# Mutating a minibinder against putative DNA protection during starvation protein 2

The target is the bacterial putative DNA protection during starvation protein 2.

Target sequence: MKNITEKMNLILADLHILGTKAQNYHWNIKGERFFEIHAKTEGYYDHLQEVYDALAERILQLGGRPLVTLKQILEVGRISEDASTDFNAKYVVENILKDFDFLRTEFKALSQMSEGDTTTVAFADEQVAFLDKETWMLRSFLGQGL

Starting binder sequence: MSPRVAKMWRLWQALKRSGKATFFVRYRFARFLRRERRRLRAQGVPFMSPEAKQLRQMIQEVMQ

This is the structural model for those sequences.
């Protein structure tokens, strides 16, 4: 179980970093398609926060210790922070898509590592399905298709 | 699904079928569903319960 909860803590850190990015994109989005992106990034922040909380609780249920400081989160987080505050819809969508593609691969790996733990597999697989749908929509926004 | 959520979901489906699910309609339903999801979590309903999963799916649909 140590390898599983270590993986979960990596994802936990990435969820927190991406949540902060989604807030920045929500606050600072300007220009064409403002209302759509403003609402979409609010929804993404909300989702990421709920998954973050559930993942931390799952780590505890498995006998692990979730990361509890921003220092720990930044030390292990693999998603890059974004300090830019001047951007448009295309920029926001491209950056979220990149990070969602990364998270999708990480939740898939978590599912595969968690064979025999049906609760963790179901948790991870739900996130893969969510990210599959959202990345398809984001690619469609950019005109890239599947 | 609580009777309140079920009633609102029927209203959403009717608005969607009639082509009246405008941006602000979608936003209002999303806020309502997020509040209900948070309420379940505050009551101790597990994240992976059928009810919580359904609410997450409903939020995603409304925000499409």
């Amino acid at each position: 179980m140590k390898n599983i909860t270590e993986k979960m803590n990596l994802i936990l850190a990435d969820l927190h970093i991406l949540g902060t990015k989604a807030q920045n994109y929500h606050w600072n989005i300007k220009g064409e398609r403002f209302f759509e992106i403003h609402a979409k990034t609010e929804g993404y922040y909300d989702h990421l926060q709920e998954v973050y909380d559930a993942l931390a609780e799952r780590i505890l249920q498995l006998g692990g210790r979730p990361l509890v400081t921003l220092k720990q989160i930044l030390e292990v987080g693999r998603i890059s922070e974004d300090a830019s505050t001047d951007f448009n819809a295309k920029y926001v969508v491209e950056n979220i898509l990149k990070d969602f593609d990364f998270l999708r691969t990480e939740f898939k790996a978590l599912s595969q590592m968690s064979e025999g733990d049906t609760t963790t597999v179901a948790f991870a697989d739900e996130q893969v399905a969510f990210l599959d749908k959202e990345t398809w929509m984001l690619r469609s926004f950019l005109g890239q298709g599947l | 699904m609580s009777p309140r959520v079920a009633k609102m979901w029927r209203l959403w489906q009717a608005l969607k079928r009639s082509g009246k699910a405008t941006f602000f309609v979608r936003y209002r339903f999303a806020r309502f569903l997020r509040r209900e999801r948070r309420r379940l979590r505050a009551q101790g309903v597990p994240f992976m319960s059928p009810e919580a999963k359904q609410l997450r799916q409903m939020i995603q649909e409304v925000m499409q």

All structures and effects on binding here are computed estimates, with no experimental test behind them.

## Round 1: phenylalanine 23 to leucine, tyrosine 27 to tryptophan, phenylalanine 47 to arginine

Problem: Binder Phe23 touches target Phe35 and Ala39, Tyr27 hydrogen-bonds to target Glu42, and Phe47 covers target Glu50, Val51, Ala54 and Phe123. How do these mutations fare against the starting design?

Solution: Predicted affinity is lower, so the start remains the template, the best design so far. The binder shifts, and Leu23 and Trp27 only graze the target. Arg47 gains salt bridges but leaves target Val51 and Phe123, suggesting a cost in nonpolar packing.

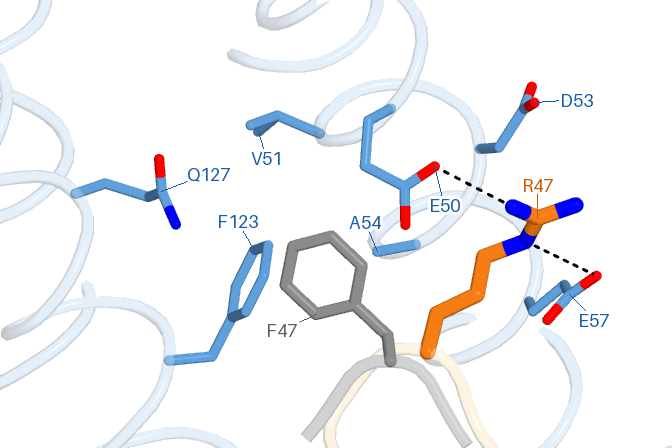
Phenylalanine 47 to arginine near target Glu50, Glu57 and Phe123, with the old side chain gray, the new orange and target residues blue. In every panel, a dashed line is a polar contact in that particular model; the description keeps to bonds found in a majority of the models.

## Round 2: tyrosine 27 to arginine, methionine 48 to lysine

Problem: Binder Tyr27 meets target Ala39 and Glu42, while Met48, in a loop, rests on target Ala122 and Phe123. Do positive charges suit these positions?

Solution: The modelled interaction gets much weaker, with no reliable placement of the binder. Lysine plausibly suits the nonpolar patch poorly.

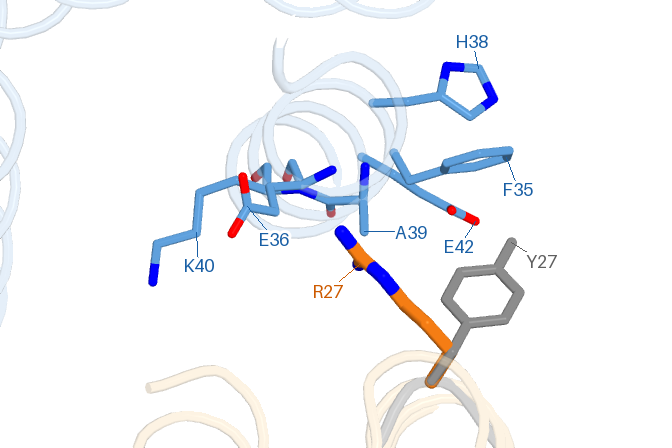
Tyrosine 27 to arginine, overlaid on the template's pose near target Ala39 and Glu42.

## Round 3: phenylalanine 23 to tyrosine, arginine 38 to lysine, glutamine 64 to tyrosine

Problem: Binder Phe23 touches target Phe35 and Ala39, Arg38 pairs with target Asp46, and Gln64 meets target Lys133 and Met137. What follows?

Solution: Predicted affinity is about the same, and the template stays. Both tyrosines preserve the earlier packing, which may explain the tolerance, although Lys38 scarcely reaches target Asp46.

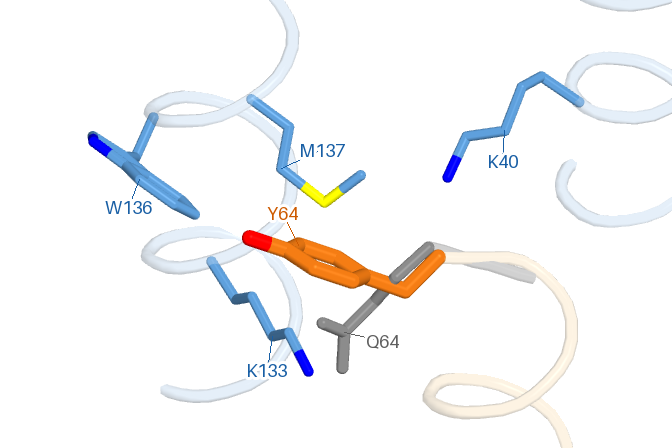
Glutamine 64 to tyrosine beside target Lys133 and Met137.

## Round 4: leucine 11 to glutamate, arginine 37 to glutamine, phenylalanine 47 to tyrosine

Problem: Binder Leu11 has no lasting target contact, Arg37 bridges target Asp46 and Glu50, and Phe47 covers the patch around target Val51. Is this combination favorable?

Solution: It is computed to be unfavorable. Gln37 lacks both salt bridges, and Tyr47 gives up target Val51 while hydrogen-bonding to target Gln127. The hydroxyl may fit this largely nonpolar site poorly.

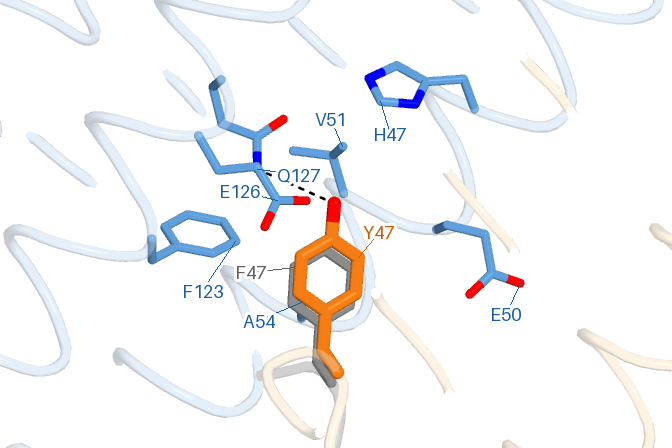
Phenylalanine 47 to tyrosine among target Val51, Phe123 and Gln127.

## Round 5: arginine 37 to methionine, arginine 38 to serine, phenylalanine 47 to methionine

Problem: Both binder arginines pair with target Asp46, and Phe47 lies against target Phe123. How does the interaction respond?

Solution: The modelled interaction becomes far weaker, and no dependable pose emerges. Losing two charges and an aromatic ring together probably removes too much support.

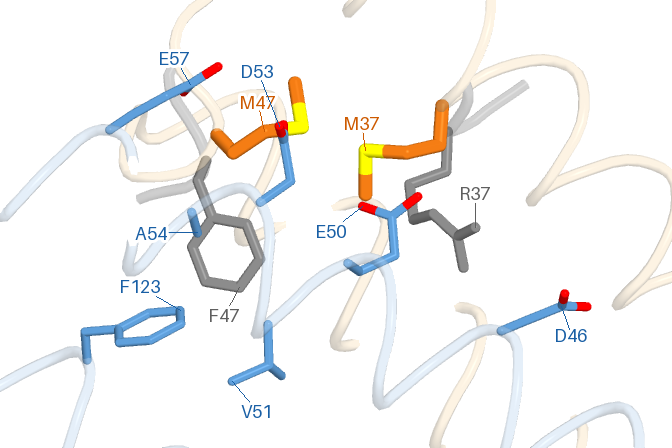
Phenylalanine 47 to methionine and arginine 37 to methionine near target Asp46, Glu50 and Phe123.

## Round 6: arginine 41 to lysine, lysine 53 to leucine

Problem: Binder Arg41 forms salt bridges with target Asp53 and Glu57, while binder Lys53 brushes target Glu126. What do the mutations do?

Solution: Predicted affinity is far lower, and the binder's position is uncertain. Lysine may not reproduce arginine's reach, but there are no trustworthy contacts to confirm a cause.

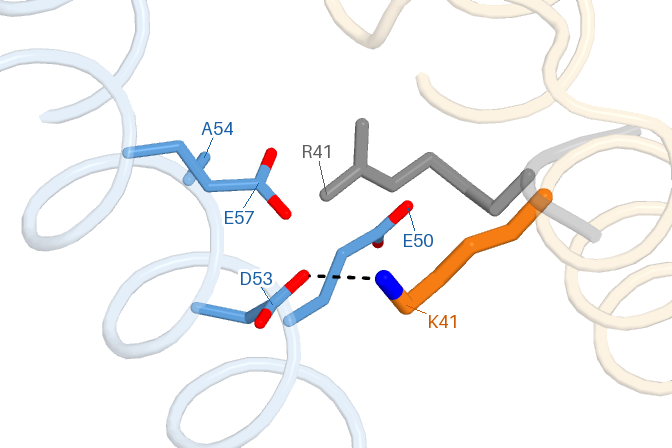
Arginine 41 to lysine near target Asp53 and Glu57.

## Round 7: lysine 20 to glutamate, arginine 37 to glutamine, alanine 52 to arginine

Problem: Binder Lys20 and Ala52 make no consistent target contact, while Arg37 pairs with target Asp46 and Glu50. What does rearranging these charges do?

Solution: The modelled interaction gets stronger, and all three mutations enter the template. Gln37 still touches target Glu50, which gains salt bridges from binder Arg52 and Arg41. These may outweigh the bridges lost, including those to target Asp46 and Asp53.

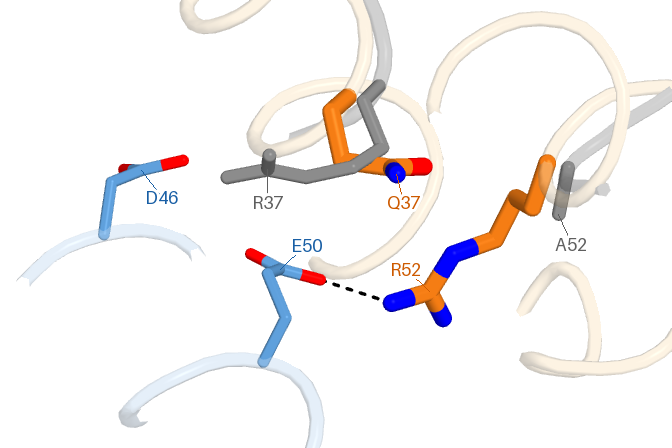
Arginine 37 to glutamine and alanine 52 to arginine beside target Asp46 and Glu50.

## Round 8: phenylalanine 24 to aspartate, glutamine 57 to alanine, methionine 63 to glutamine

Problem: Binder Phe24 and Gln57 lack stable target contacts, and Met63 skims target Ala39 and Lys40. Does predicted affinity move?

Solution: It hardly changes, so the template is kept. Gln63 makes a backbone hydrogen bond to target Lys40. The replaced side chains apparently contribute little.

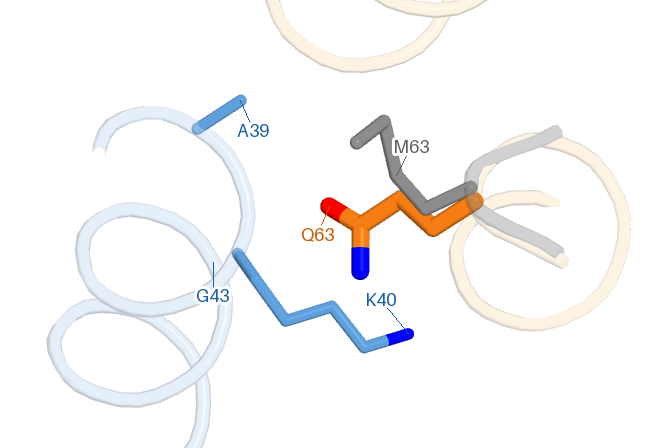
Methionine 63 to glutamine near target Ala39 and Lys40.

## Round 9: arginine 34 to histidine, methionine 48 to phenylalanine

Problem: Binder Arg34 leans on target Asp46, and Met48 on target Ala122 and Phe123. How do rings fare here?

Solution: The pair is computed to be highly unfavorable, leaving no credible pose. Rigid rings may fit badly where flexible chains sit, though either mutation could be responsible.

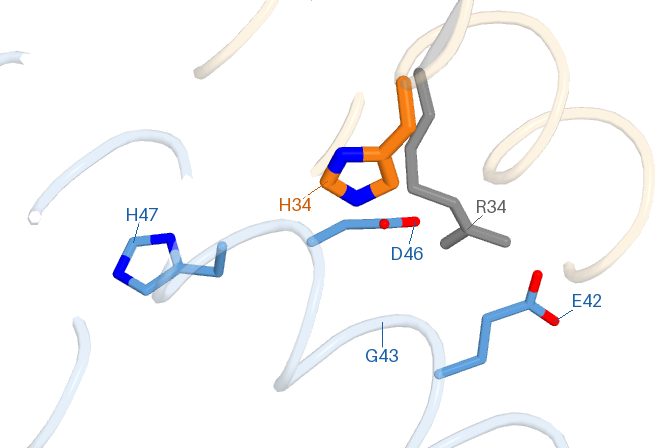
Arginine 34 to histidine beside target Asp46.

## Round 10: arginine 34 to histidine, phenylalanine 47 to leucine, methionine 48 to aspartate

Problem: Binder Arg34 touches target Asp46, while Phe47 and Met48 share target Phe123. What is the effect?

Solution: Predicted affinity is much lower, and the binder cannot be placed reliably. A smaller side chain and a charge in the loop likely undermine its hydrophobic packing.

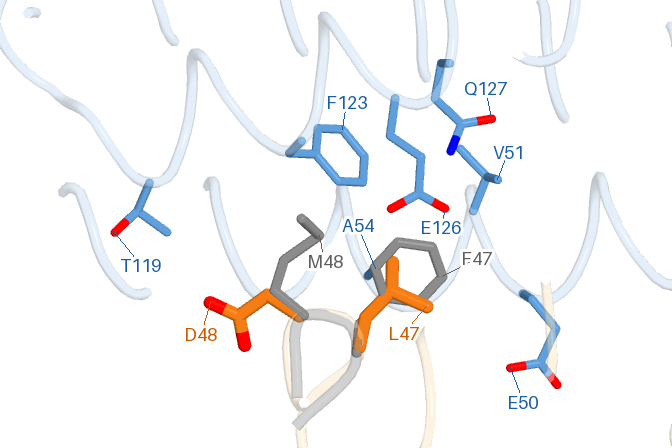
Phenylalanine 47 to leucine and methionine 48 to aspartate, overlaid on the template's pose near target Val51 and Phe123.

## Round 11: arginine 28 to tyrosine, arginine 34 to glutamine

Problem: Binder Arg28 has no regular target partner, and Arg34 touches target Asp46 without a salt bridge. What happens without these charges?

Solution: Predicted affinity is higher, making this the template. Gln34 keeps the packing and hydrogen-bonds to target Glu50, while binder Arg31 gains a salt bridge to target Asp46. This network may explain the gain, though neither mutation is tested alone.

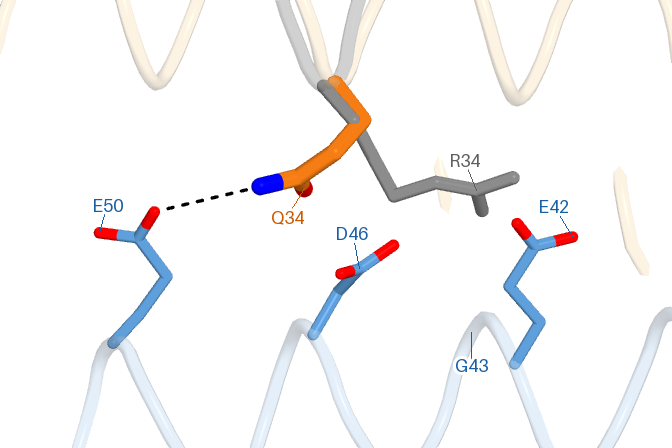
Arginine 34 to glutamine near target Asp46 and Glu50.

## Round 12: arginine 38 to tyrosine, arginine 41 to histidine, lysine 53 to methionine

Problem: Binder Arg38 and Arg41 pair with target Asp46 and Glu50 respectively, and Lys53 grazes target Glu126. How does the variant compare?

Solution: The modelled interaction is essentially unchanged, and the template stands. His41 makes little contact, but Tyr38 hydrogen-bonds to target Asp46 and Met53 rests against target Glu126, perhaps offsetting the lost salt bridges.

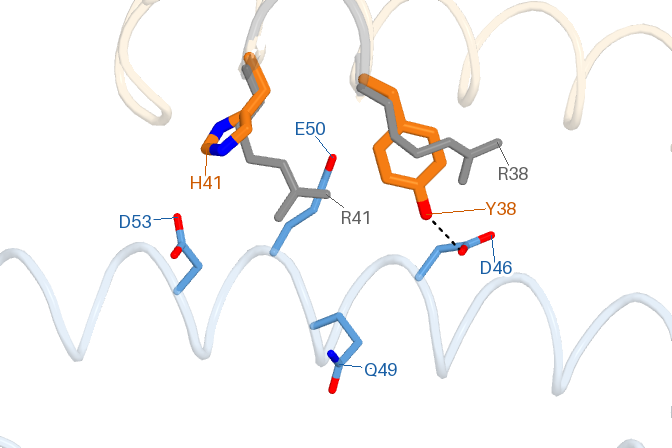
Arginine 41 to histidine and arginine 38 to tyrosine near target Asp46, Glu50 and Asp53.

## Round 13: glutamine 37 to methionine, arginine 41 to tyrosine, methionine 63 to tryptophan

Problem: Binder Gln37 and Arg41 contact target Glu50, while Met63 touches target Ala39 and has a backbone hydrogen bond to target Lys40. What results?

Solution: The set is computed to be favorable and joins the template. Tyr41 packs against and hydrogen-bonds to target Asp53, and Trp63 covers target Ala39 and Lys40. The rings plausibly compensate for reduced contact with target Glu50, which Met37 only brushes.

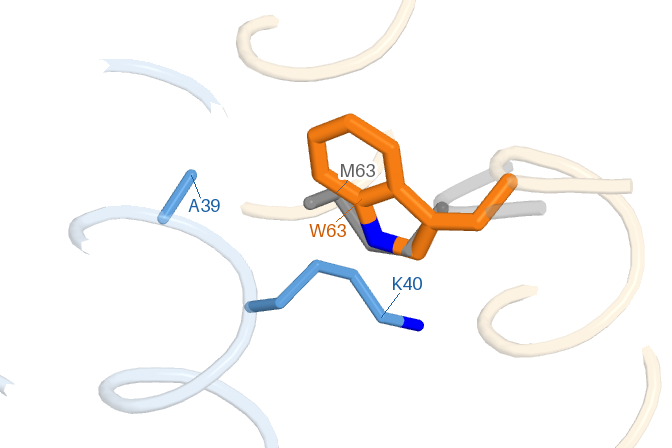
Methionine 63 to tryptophan beside target Ala39 and Lys40.

## Round 14: phenylalanine 23 to methionine, tyrosine 41 to phenylalanine, arginine 56 to lysine

Problem: Binder Phe23 covers target Phe35, Glu36 and Ala39, Tyr41 bonds to target Asp53, and Arg56 pairs with target Glu126. Do similar side chains serve?

Solution: The modelled interaction gets much weaker. Lys56 keeps the salt bridge, but Met23 leaves target Ala39 and Phe41 leaves target Asp53. These losses, with others at target Glu42 and Asp46, probably add up.

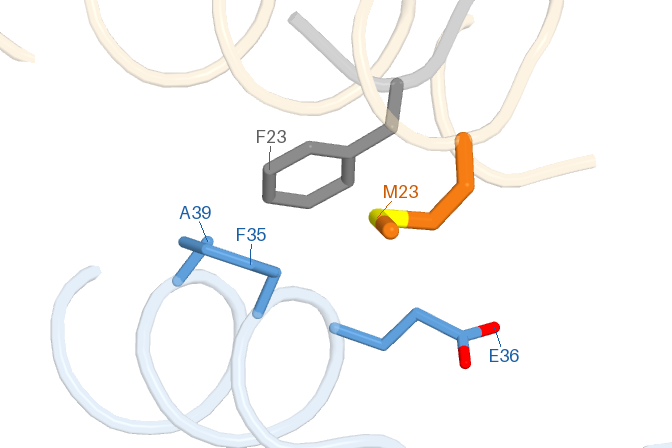
Phenylalanine 23 to methionine near target Phe35, Glu36 and Ala39.

## Round 15: phenylalanine 23 to tyrosine, tyrosine 41 to phenylalanine

Problem: Binder Phe23 sits against target Phe35, and Tyr41 hydrogen-bonds to target Asp53. Does it matter which ring carries the hydroxyl?

Solution: Predicted affinity is far lower. Phe41 still touches target Asp53 but cannot hydrogen-bond, and binder Gln34 and Arg38 also lose polar links. Since Tyr23 is tolerated in round 3, albeit in another background, the missing hydroxyl at 41 is the likelier cause.

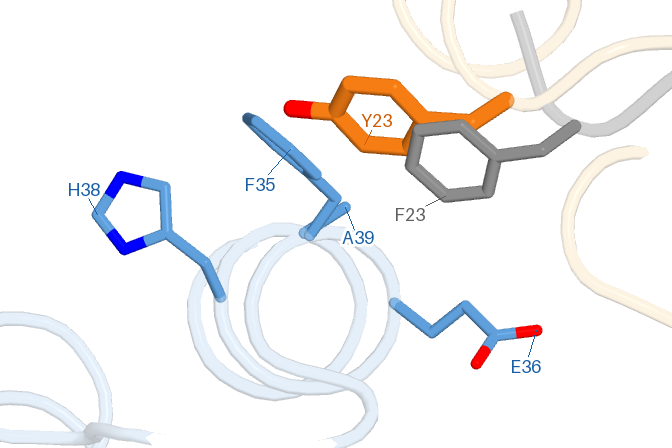
Phenylalanine 23 to tyrosine beside target Phe35 and Ala39.

## Round 16: phenylalanine 23 to asparagine, arginine 56 to histidine

Problem: Binder Phe23 covers target Phe35 and Ala39, and Arg56 pairs with target Glu126. How do shorter polar residues fare?

Solution: They are computed to be strongly unfavorable. The binder moves, Asn23 hardly reaches target Phe35, and His56 trades the salt bridge for contacts with target Phe130 and Glu134. Weakening two separate anchors may explain the movement.

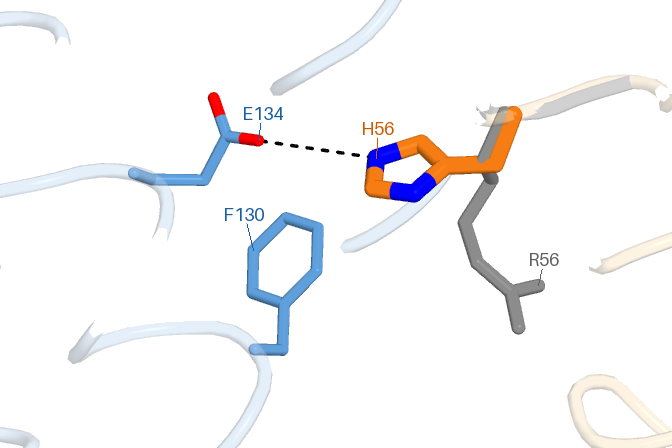
Arginine 56 to histidine near target Phe130 and Glu134, with the old binder overlaid on the new pose.

## Round 17: methionine 37 to arginine, phenylalanine 47 to tyrosine

Problem: Binder Met37 lightly touches target Glu50, and Phe47 covers the patch around target Phe123. What does added polarity bring?

Solution: The modelled interaction gets weaker, even though Arg37 pairs with target Glu50 and Tyr47 keeps its packing while bonding to target Gln127. These local contacts do not explain the result; losses at target Ala39 and Glu42 might contribute.

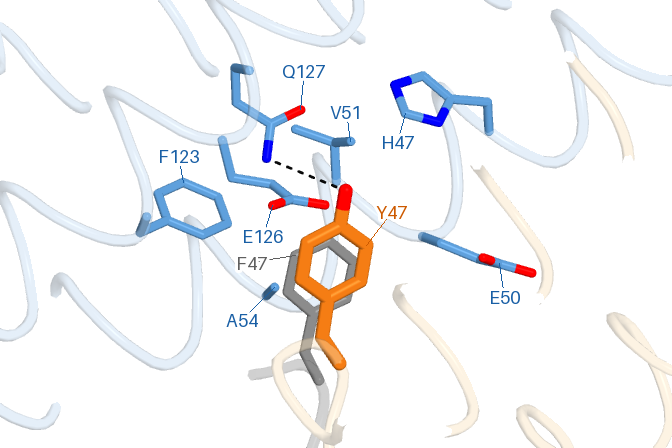
Phenylalanine 47 to tyrosine near target Glu50, Phe123 and Gln127.

## Round 18: phenylalanine 47 to histidine, methionine 48 to isoleucine, glutamine 60 to tyrosine

Problem: Binder Phe47 and Met48 meet target Phe123, while Gln60 hydrogen-bonds to target Glu134 and the backbone of target Phe130. Where does predicted affinity go?

Solution: It is much lower, with no well-defined complex. Hydrophobic packing and hydrogen bonds may both be disrupted.

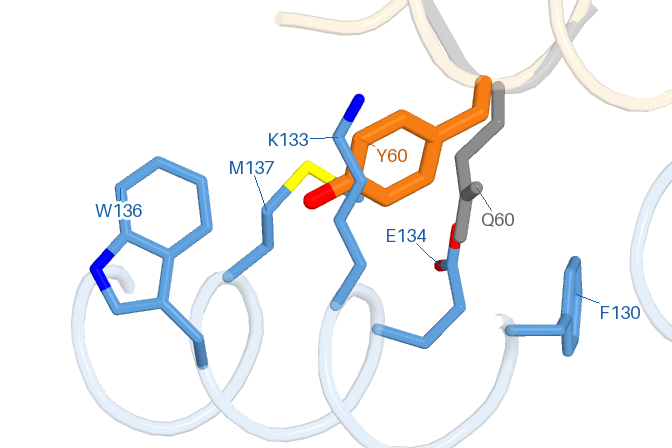
Glutamine 60 to tyrosine, overlaid on the template's pose near target Phe130 and Glu134.

## Round 19: tyrosine 27 to glutamate, tyrosine 41 to phenylalanine, lysine 53 to aspartate

Problem: Binder Tyr27 and Tyr41 hydrogen-bond to target Glu42 and Asp53 respectively, and binder Lys53 skims target Glu126. What is the outcome?

Solution: The mutations are computed to be very unfavorable, and the pose is unresolved. Both hydroxyls disappear, and the new carboxylates probably repel nearby target acids.

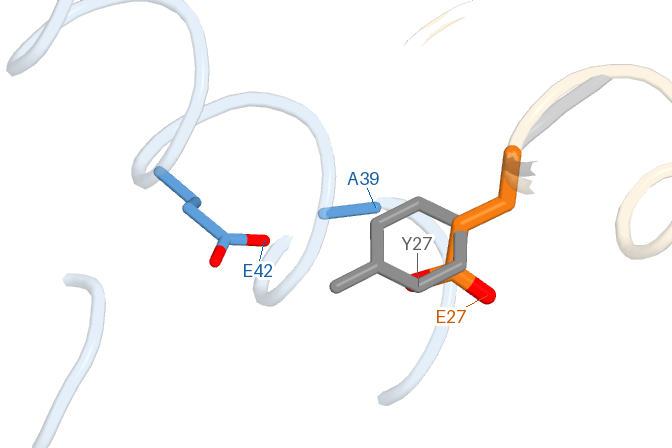
Tyrosine 27 to glutamate, overlaid on the template's pose near target Ala39 and Glu42.

## The final design and what the target wants

The best design comes from round 13 and builds on rounds 7 and 11. Its predicted affinity is far higher than the start's, and its interface is modelled with confidence.

Final binder sequence: MSPRVAKMWRLWQALKRSGEATFFVRYYFARFLQREMRRLYAQGVPFMSPERKQLRQMIQEVWQ

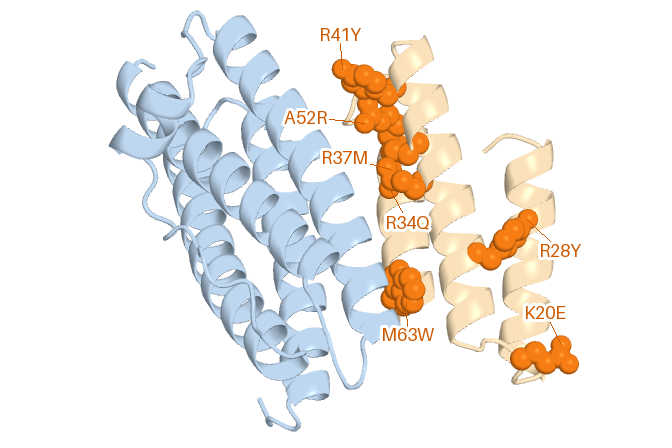
The final complex, with the target pale blue, the binder pale orange and side chains that differ from the start as orange spheres.

The predictions favor two hydrophobic anchors: binder Phe47 and Met48 on the patch formed by target Val51, Ala54, Ala122 and Phe123, and an aromatic ring at binder position 23 against target Phe35 and Ala39. Binder Trp63 adds packing on target Ala39 and Lys40.

Along the target's acidic surface, they favor a mix of neutral hydrogen-bond donors and arginines. On the binder's second helix, Tyr27, Gln34 and Tyr41 bond to target Glu42, Glu50 and Asp53 respectively, while Arg31 and Arg38 pair with target Asp46. On its third helix, Arg56 pairs with target Glu126 and Gln60 bonds to target Phe130 and Glu134.

The predictions disfavor replacing binder Tyr27, Phe47, Met48 or Arg56, removing the ring at 23 or the hydroxyl at 41, and placing acids opposite target acids. Extra salt bridges do not guarantee higher predicted affinity. Because every round combines mutations, these preferences for individual positions remain inferences.